Student: A tyrosine on one strand of the target, an iron chaperone from Shewanella algae, lies among side chains from both the framework and the CDR3 loop of a nanobody.

Target: MSNSDLKSSEVDDYISAQSADVRKVLEELRSVIWKSAPYICELMNYNIPAFALVEGGKREKQIMIAGYKKHVGFYPHPDVIEEFKNSYRASNTQKVLFNFL

Starting nanobody: QVQLVESGGGSVQPGGSLRLSCVVSGYDISKNYFGWFRQVPGKGLEWVSGIDGKNRKTYYADSVKGRFTISQDNAKNTVYLQMNSLKPEDTAMYYCAAGVMLSPLFEFMGYWGKGTQVTVSS

Predicted starting complex, target first:
Amino acid sequence: MSNSDLKSSEVDDYISAQSADVRKVLEELRSVIWKSAPYICELMNYNIPAFALVEGGKREKQIMIAGYKKHVGFYPHPDVIEEFKNSYRASNTQKVLFNFL
Amino acid sequence: QVQLVESGGGSVQPGGSLRLSCVVSGYDISKNYFGWFRQVPGKGLEWVSGIDGKNRKTYYADSVKGRFTISQDNAKNTVYLQMNSLKPEDTAMYYCAAGVMLSPLFEFMGYWGKGTQVTVSS
């Protein structure tokens, strides 16, 4: 367990409000995101779950996820995508995330 | 560098129409998924419509089916949202986004515009 992890009850509430199938996918995405980076802080942005990859990180350092009636959205900021493309950790993170799907 | 620029927002009365445009640069819309999203202040980001650029298949949230039409013009590198029979409930900031549809149940959207405001009021 890392002191850099910080979960949010608002994210819990958002995910629990989704249908069973969407909730399961969102919880799996949440888990994979936490494993993808050394620091994660959960928050709400645009009133959907967001995961900041650095302390105090704003949208440009965030991944967001959303649940809809019949599907799930995965919304990393372009700067996060570029960081993952350019690093050893990003390659492992992409493999884990895409293999999950 | 990928950029998405929305335009075409504005104010209309209920029953009116607007056409939103999203000019895309640096991203191949003919091979990937493009979507429109919206947010009413105080509510969560909502998916509105999507188009799969490879097969031109279109998708709509139930709340807009029959009223909104998504389309694309590859020569102009532009995606459109034709919004007809507008209702006050359609008032929101509208965003375009580019990414991939990994499955019918899962979308990846990496690139976002800054949004254009649509206001529907009497």
């Amino acid at each position: 367990m890392s002191n850099s992890d910080l979960k949010s009850s608002e994210v819990d509430d958002y995910i629990s409000a989704q249908s069973a199938d969407v909730r399961k996918v969102l919880e799996e995405l949440r888990s994979v995101i936490w494993k993808s980076a050394p620091y994660i802080c959960e928050l709400m942005n645009y009133n959907i779950p967001a995961f900041a990859l650095v302390e105090g990180g704003k949208r440009e350092k965030q991944i967001m996820i959303a649940g809809y009636k019949k599907h799930v959205g995965f919304y990393p900021h372009p700067d996060v995508i570029e960081e993952f493309k350019n690093s050893y950790r990003a390659s492992n993170t992409q493999k884990v995330l895409f293999n999950f799907l | 560098q990928v950029q998405l620029v929305e335009s075409g927002g504005g104010s209309v009365q209920p029953g009116g129409s607007l056409r939103l445009s999203c000019v895309v640069s640096g991203y191949d819309i003919s091979k990937n998924y493009f979507g429109w999203f919206r947010q009413v202040p105080g509510k969560g980001l909502e998916w509105v419509s999507g188009i799969d650029g490879k097969n031109r298949k279109t998708y709509y949230a139930d709340s807009v089916k029959g009223r909104f039409t998504i389309s694309q013009d590859n020569a102009k590198n532009t995606v459109y949202l034709q919004m007809n029979s507008l209702k006050p409930e359609d008032t929101a900031m509208y965003y375009c986004a580019a990414g991939v549809m990994l499955s019918p149940l899962f979308e990846f959207m990496g690139y976002w515009g800054k949004g254009t405001q649509v206001t529907v009021s009497s």

How does the binder sit around it?

Tutor: That is the target's Y75, numbering each chain sequentially. The binder's F37, E107, M109 and W112 touch it, while CDR3 pairs backbones with the target's V72 and F74. All structures and outcomes here are computed, and none is experimentally confirmed.

Student: One design combines L105→S, F106→G, E107→D and G110→E. The binder's L105 and E107 pair with the target strand, E107 also hydrogen-bonds to H71 and Y75, F106 touches L29, V72 and F74, and G110 skims the P76 region. Would it be predicted to outcompete the start?

Tutor: No, it would plausibly lose badly. No reliable binding arrangement emerges. Stripping hydrophobic side chains while shortening a hydrogen-bonding one could explain that, but the mutations can't be judged separately.

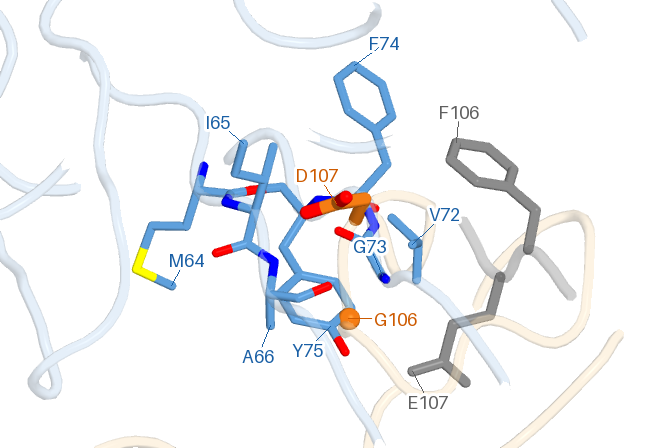
E107→D and F106→G, laid onto the earlier pose near the target's V72, F74 and Y75, with old side chains gray, new ones orange and target residues blue. Here and below, any dashes link polar atoms that lie close in one sampled model; only those that persist from model to model count as bonds in the text.

Student: The binder's Y111 rests on the target's P78. Would Y111→R be expected to raise or lower binding?

Tutor: Lower it, most likely. Arginine finds no steady partner, and the binder's Q39 loses its hydrogen bond to the target's Y46. A flat aromatic ring probably suits the proline better than a flexible, charged chain.

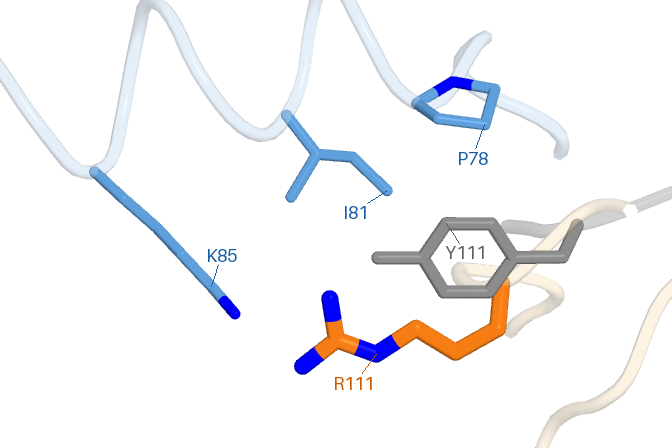
Y111→R near the target's P78, I81 and K85.

Student: Do P104→E, M109→L and G110→Y disrupt association? P104 grazes the target's K70 and H71, M109 pairs with F74 and touches Y75, and G110 only skims the surface.

Tutor: No, they are predicted to promote it, and this becomes the working design. E104 and L109 keep the old contacts, while Y110 settles against the target's P76 and I81. Covering that hydrophobic patch may help, though no mutation is isolated.

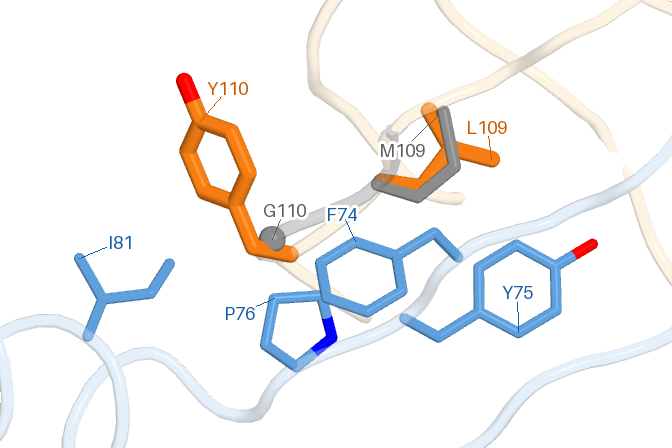
M109→L and G110→Y beside the target's F74, Y75, P76 and I81.

Student: What about E104→D, F106→V, L109→N and Y111→L? F106 now touches the target's L29, F74 and L101, and the other positions sit as before. Is the predicted binding tighter or looser?

Tutor: Much looser, by prediction. V106 only brushes the target, L111 loses P78, and D104 stays peripheral, although N109 keeps its strand pairing. Lost aromatic packing is a plausible cause.

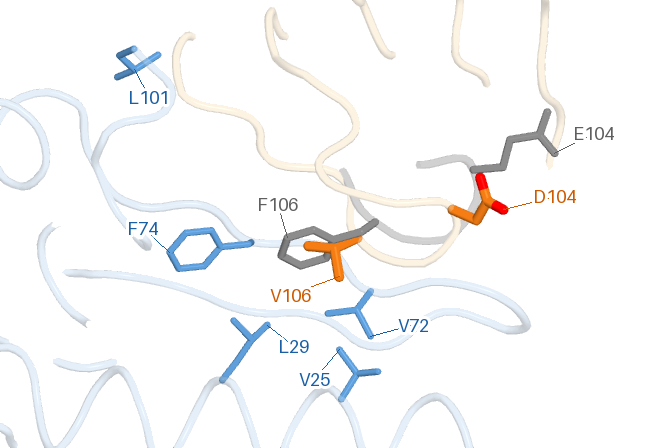
F106→V and E104→D, with the target's V25, L29, V72, F74 and L101.

Student: E104 hardly reaches the target's K70 and H71. Is E104→L likely to be harmful?

Tutor: Yes, likely harmful. Leucine is just as peripheral, and the binder's F108 even gains the target's L97, so contacts don't explain it. Perhaps glutamate's charge complements the nearby lysine from a distance.

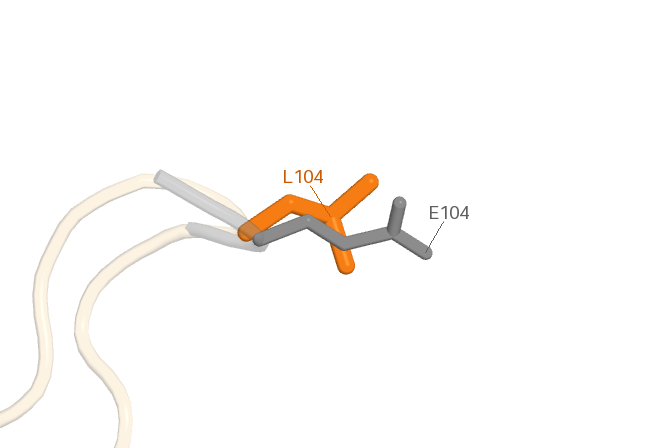
E104→L, with no target residue close enough to be drawn.

Student: The binder's F108 lies against the target's F74, P76 and I81. Would F108→A be expected to outcompete the working design?

Tutor: Yes, plausibly, and it is carried forward. Alanine keeps only a light contact with F74, but the binder's Y110 reaches the target's L101, and the binder's L102 shifts from L101 toward F100. Two bulky rings at 108 and 110 may have crowded each other.

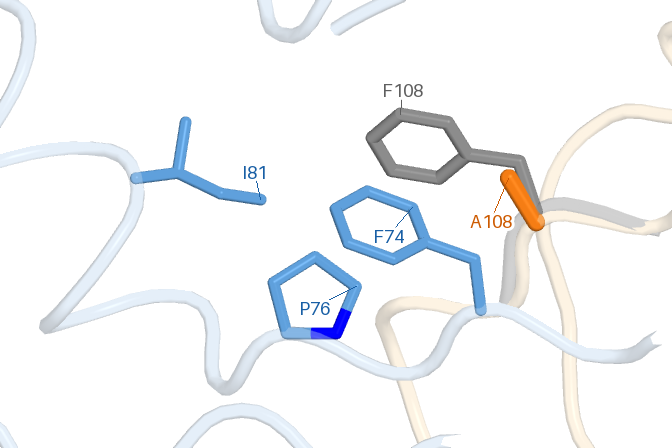
F108→A beside the target's F74, P76 and I81.

Student: L105 contributes a backbone pairing with the target's V72. Is L105→F predicted to raise or lower binding?

Tutor: Raise it, most likely, so it joins the working design. The pairing survives, and the ring reaches the target's D21, V22, V25, K70, H71 and V72. Bridging helix and strand may help in this setting.

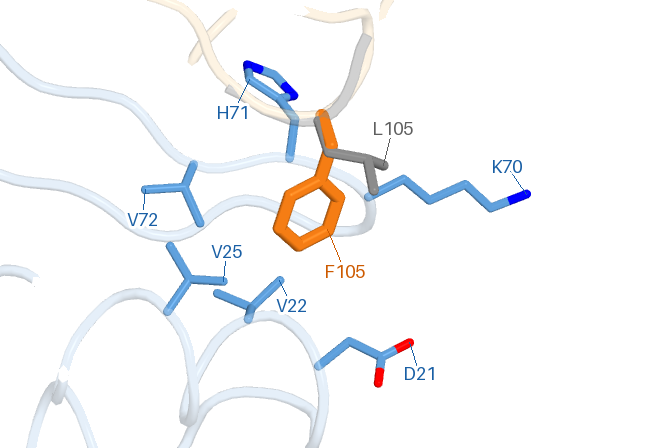
L105→F among the target's D21, V22, V25, K70, H71 and V72.

Student: The binder's L102 just brushes the target's F100. Does L102→I disrupt association?

Tutor: No, it appears unaffected in the prediction, and leucine stays. Isoleucine sits more firmly on F100, but the binder's F106 loses the target's V25, and its Y95 loses Y46. These changes may cancel.

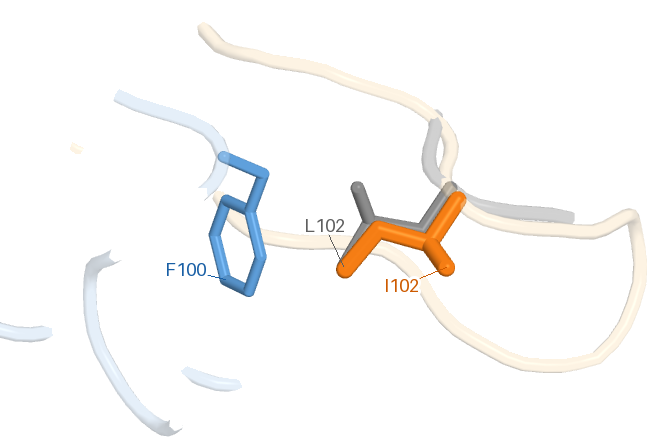
L102→I beside the target's F100.

Student: Take F34→M, M101→L, A108→I and Y110→A. The binder's F34 and M101 have no steady contacts, A108 grazes the target's F74, and Y110 covers P76 and I81. Is the modelled binding tighter or looser?

Tutor: Predicted tighter, and all are kept. I108 touches the target's F74, F100 and L101, A110 meets that same leucine, and the binder's F106 gains L97. Positions 34 and 101 still make no steady contact. Shifting bulk from 110 to 108 may fit the target's hydrophobic tail better, though credit belongs to the set.

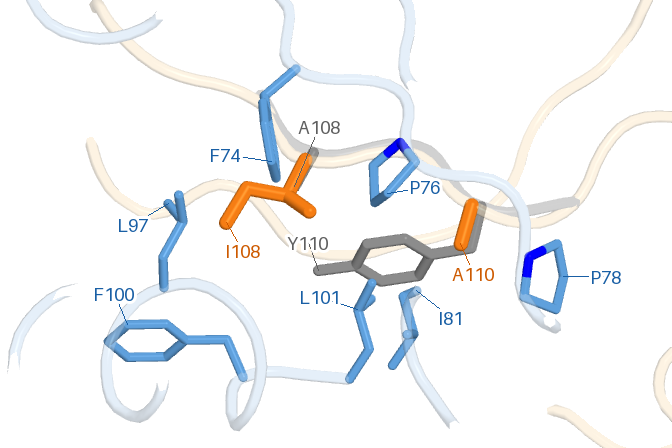
Y110→A and A108→I near the target's F74, P76, I81, F100 and L101.

Student: Are F106→V, E107→D and L109→G likely to be harmful? F106 sits among the target's V25, L29, V72, F74 and L97, E107 hydrogen-bonds to H71 and Y75, and L109 touches Y75. The latter two also pair with the strand.

Tutor: Yes, likely very harmful. The complex has no dependable predicted arrangement. Shorter side chains may miss their partners, and glycine may loosen the paired backbone.

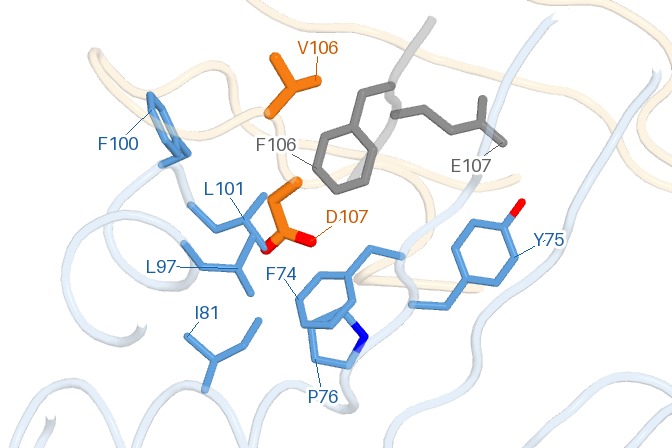
E107→D and F106→V, laid onto the earlier pose, with the target's F74, Y75, L97 and F100.

Student: A110 touches the target's L101. Would A110→I be predicted to outcompete the working design?

Tutor: Plausibly not; they look evenly matched, so alanine stays. Isoleucine reaches the target's P78 and I81, but the binder's V100 and I108 lose the target's L101. It seems to trade one hydrophobic contact for another.

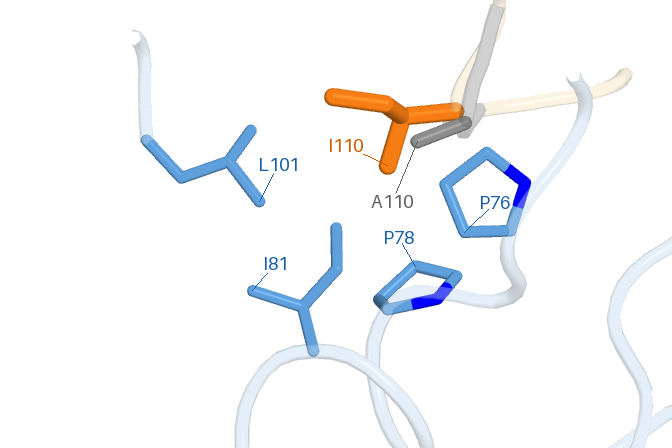
A110→I near the target's P76, P78, I81 and L101.

Student: The binder's L102 now rests fully against the target's F100. Would L102→I be expected to raise or lower binding here?

Tutor: Neither; predicted binding is essentially unchanged, and leucine remains. Isoleucine holds the same contact, suggesting either branching pattern fits.

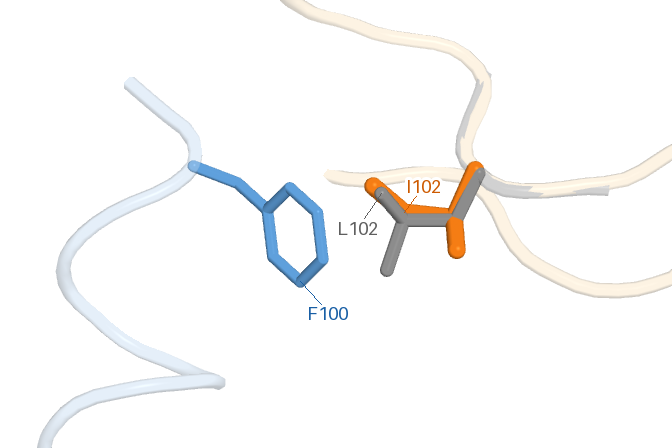
L102→I next to the target's F100.

Student: Do V100→I, L102→I, I108→S and A110→Y disrupt association? Those binder positions all touch the target's F100 or L101, and I108 also meets F74.

Tutor: Yes, disruption is predicted. I102 keeps its contact, but I100 only grazes the target's L101, and Y110 turns to P76 and I81. S108 swaps hydrophobic packing for a hydrogen bond to the backbone of the target's F100. That may be a poor exchange in so oily a patch, though it isn't isolated.

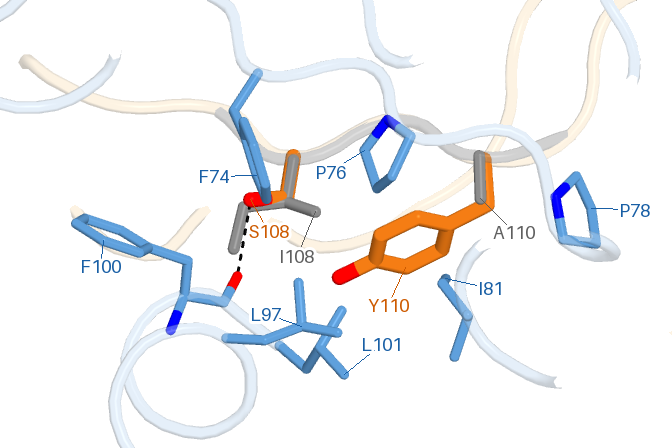
A110→Y and I108→S near the target's F74, P76, I81, F100 and L101.

Student: F106 spans the target's V25, L29, V72, F74 and L97. Is F106→L expected to be tighter or looser?

Tutor: Neither; predicted affinity is about the same, and phenylalanine stays. Leucine retains only V72, so the contact loss overstates the effect. A sizeable hydrophobic side chain may suffice.

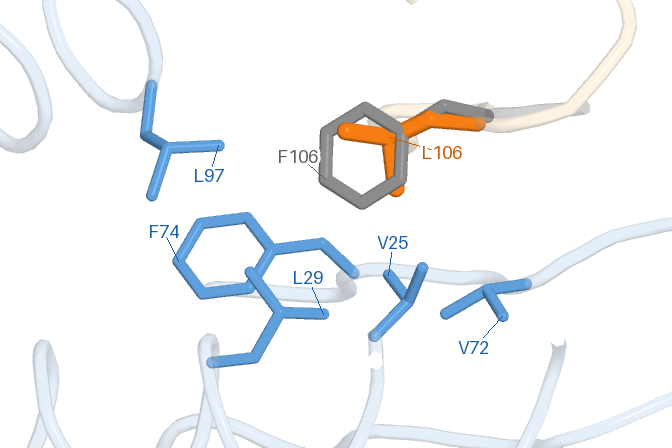
F106→L among the target's V25, L29, V72, F74 and L97.

Student: Consider L102→S, E104→D, L109→Y and A110→L. On the target, L102 touches F100, E104 skims K70 and H71, L109 meets F74 and Y75, and A110 touches L101. Likely harmful?

Tutor: Yes, likely harmful. S102 loses F100, and L110 moves to P76 and I81, while D104 and Y109 keep the old contacts. Weaker coverage of the target's tail is one possible reason.

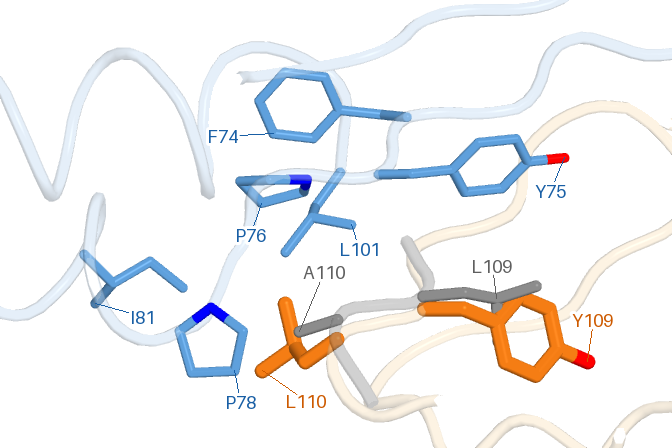
L109→Y and A110→L near the target's F74, Y75, P76, I81 and L101.

Student: F105 reaches from the target's helix at D21 to the strand at V72. Would F105→L be expected to outcompete the working design?

Tutor: Plausibly not; they look level, and phenylalanine is retained. Only the backbone pairing with V72 remains. The ring's earlier advantage apparently depends on its surroundings, and the contacts don't show why.

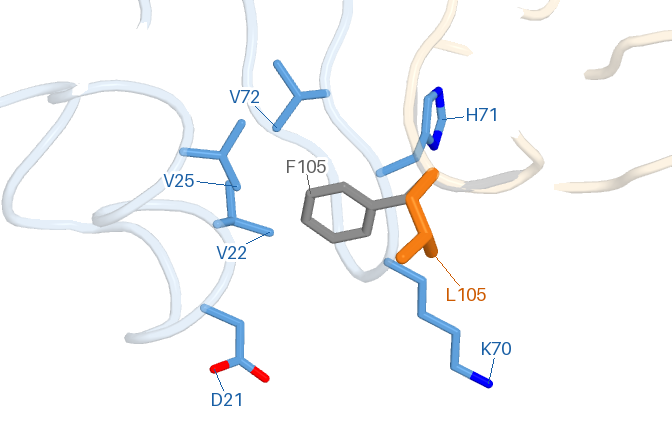
F105→L near the target's D21, V22, V25, K70, H71 and V72.

Student: The binder's G99 hardly touches the target's L101. Would G99→Y be expected to raise or lower binding?

Tutor: Lower it sharply, most likely. No convincing complex is predicted. There may be no room for a ring at the base of CDR3.

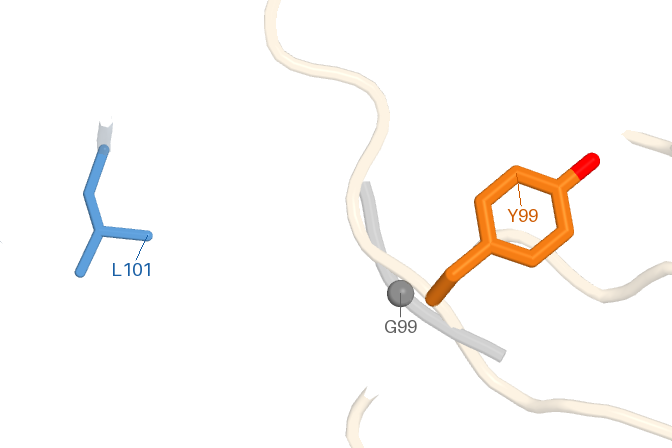
G99→Y beside the target's L101.

Student: Does G99→I, at that same glancing contact, disrupt association?

Tutor: Yes, severely in the prediction, again leaving the arrangement uncertain. Both replacements add bulk, so the loop may need glycine's smallness or its backbone freedom.

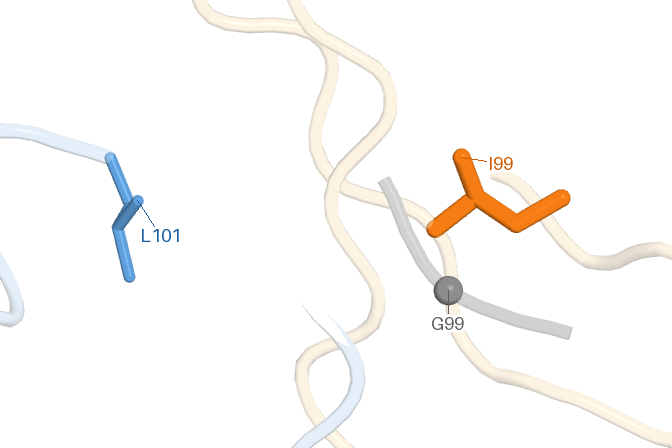
G99→I beside the target's L101.

Student: And F106→N, in the pocket lined by the target's V25, L29, V72, F74 and L97? Is the computed binding tighter or looser?

Tutor: Far looser, by prediction, with no trustworthy placement of the binder. Asparagine is close to leucine in size, so burying a polar amide among hydrophobic residues is the likely problem.

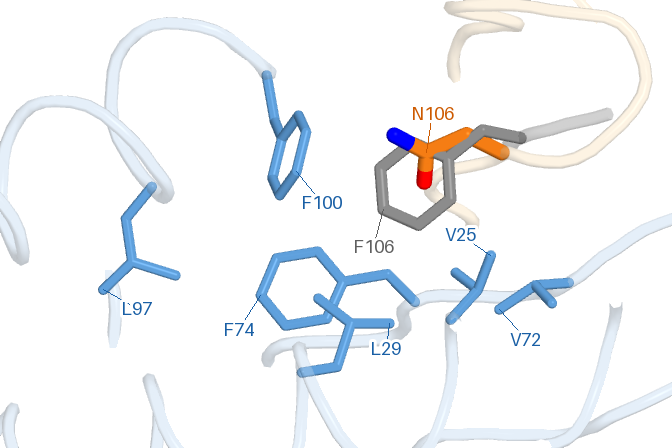
F106→N among the target's V25, L29, V72, F74, L97 and F100.

Student: Which design comes out best overall?

Tutor: The working design, carrying F34→M, M101→L, P104→E, L105→F, F108→I, M109→L and G110→A. It is predicted to bind far better than the start, with a confidently modelled interface.

Final nanobody: QVQLVESGGGSVQPGGSLRLSCVVSGYDISKNYMGWFRQVPGKGLEWVSGIDGKNRKTYYADSVKGRFTISQDNAKNTVYLQMNSLKPEDTAMYYCAAGVLLSEFFEILAYWGKGTQVTVSS

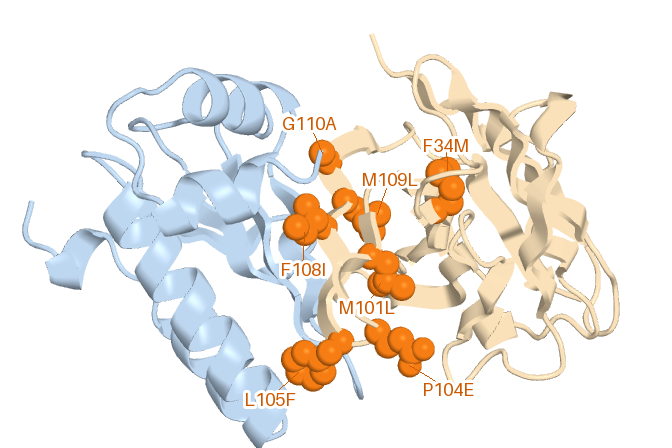
The final complex, with the target pale blue, the binder pale orange and side chains that differ from the start as orange spheres.

Student: So what does this target want from a binder?

Tutor: The predictions favor a CDR3 that pairs with the target's V72 and F74 through binder positions 105, 107 and 109, with E107 hydrogen-bonding to H71 and Y75. Framework contacts with the target's Y46, Y68, K69 and Y75 accompany it, though they were never varied.

On the binder, they favor phenylalanine or leucine at 106 for the hydrophobic pocket, and either at 105 in the final setting. Aliphatic residues at 100, 102 and 108 cover the target's F100 and L101, with alanine or isoleucine at 110. Tyrosine at 111 suits the target's P78, and glutamate does better than leucine at 104.

They disfavor bulk at 99, a polar residue at 106, arginine at 111 and, more tentatively, large rings at both 108 and 110. Shortening E107 also looks risky, although that was only tried alongside other mutations.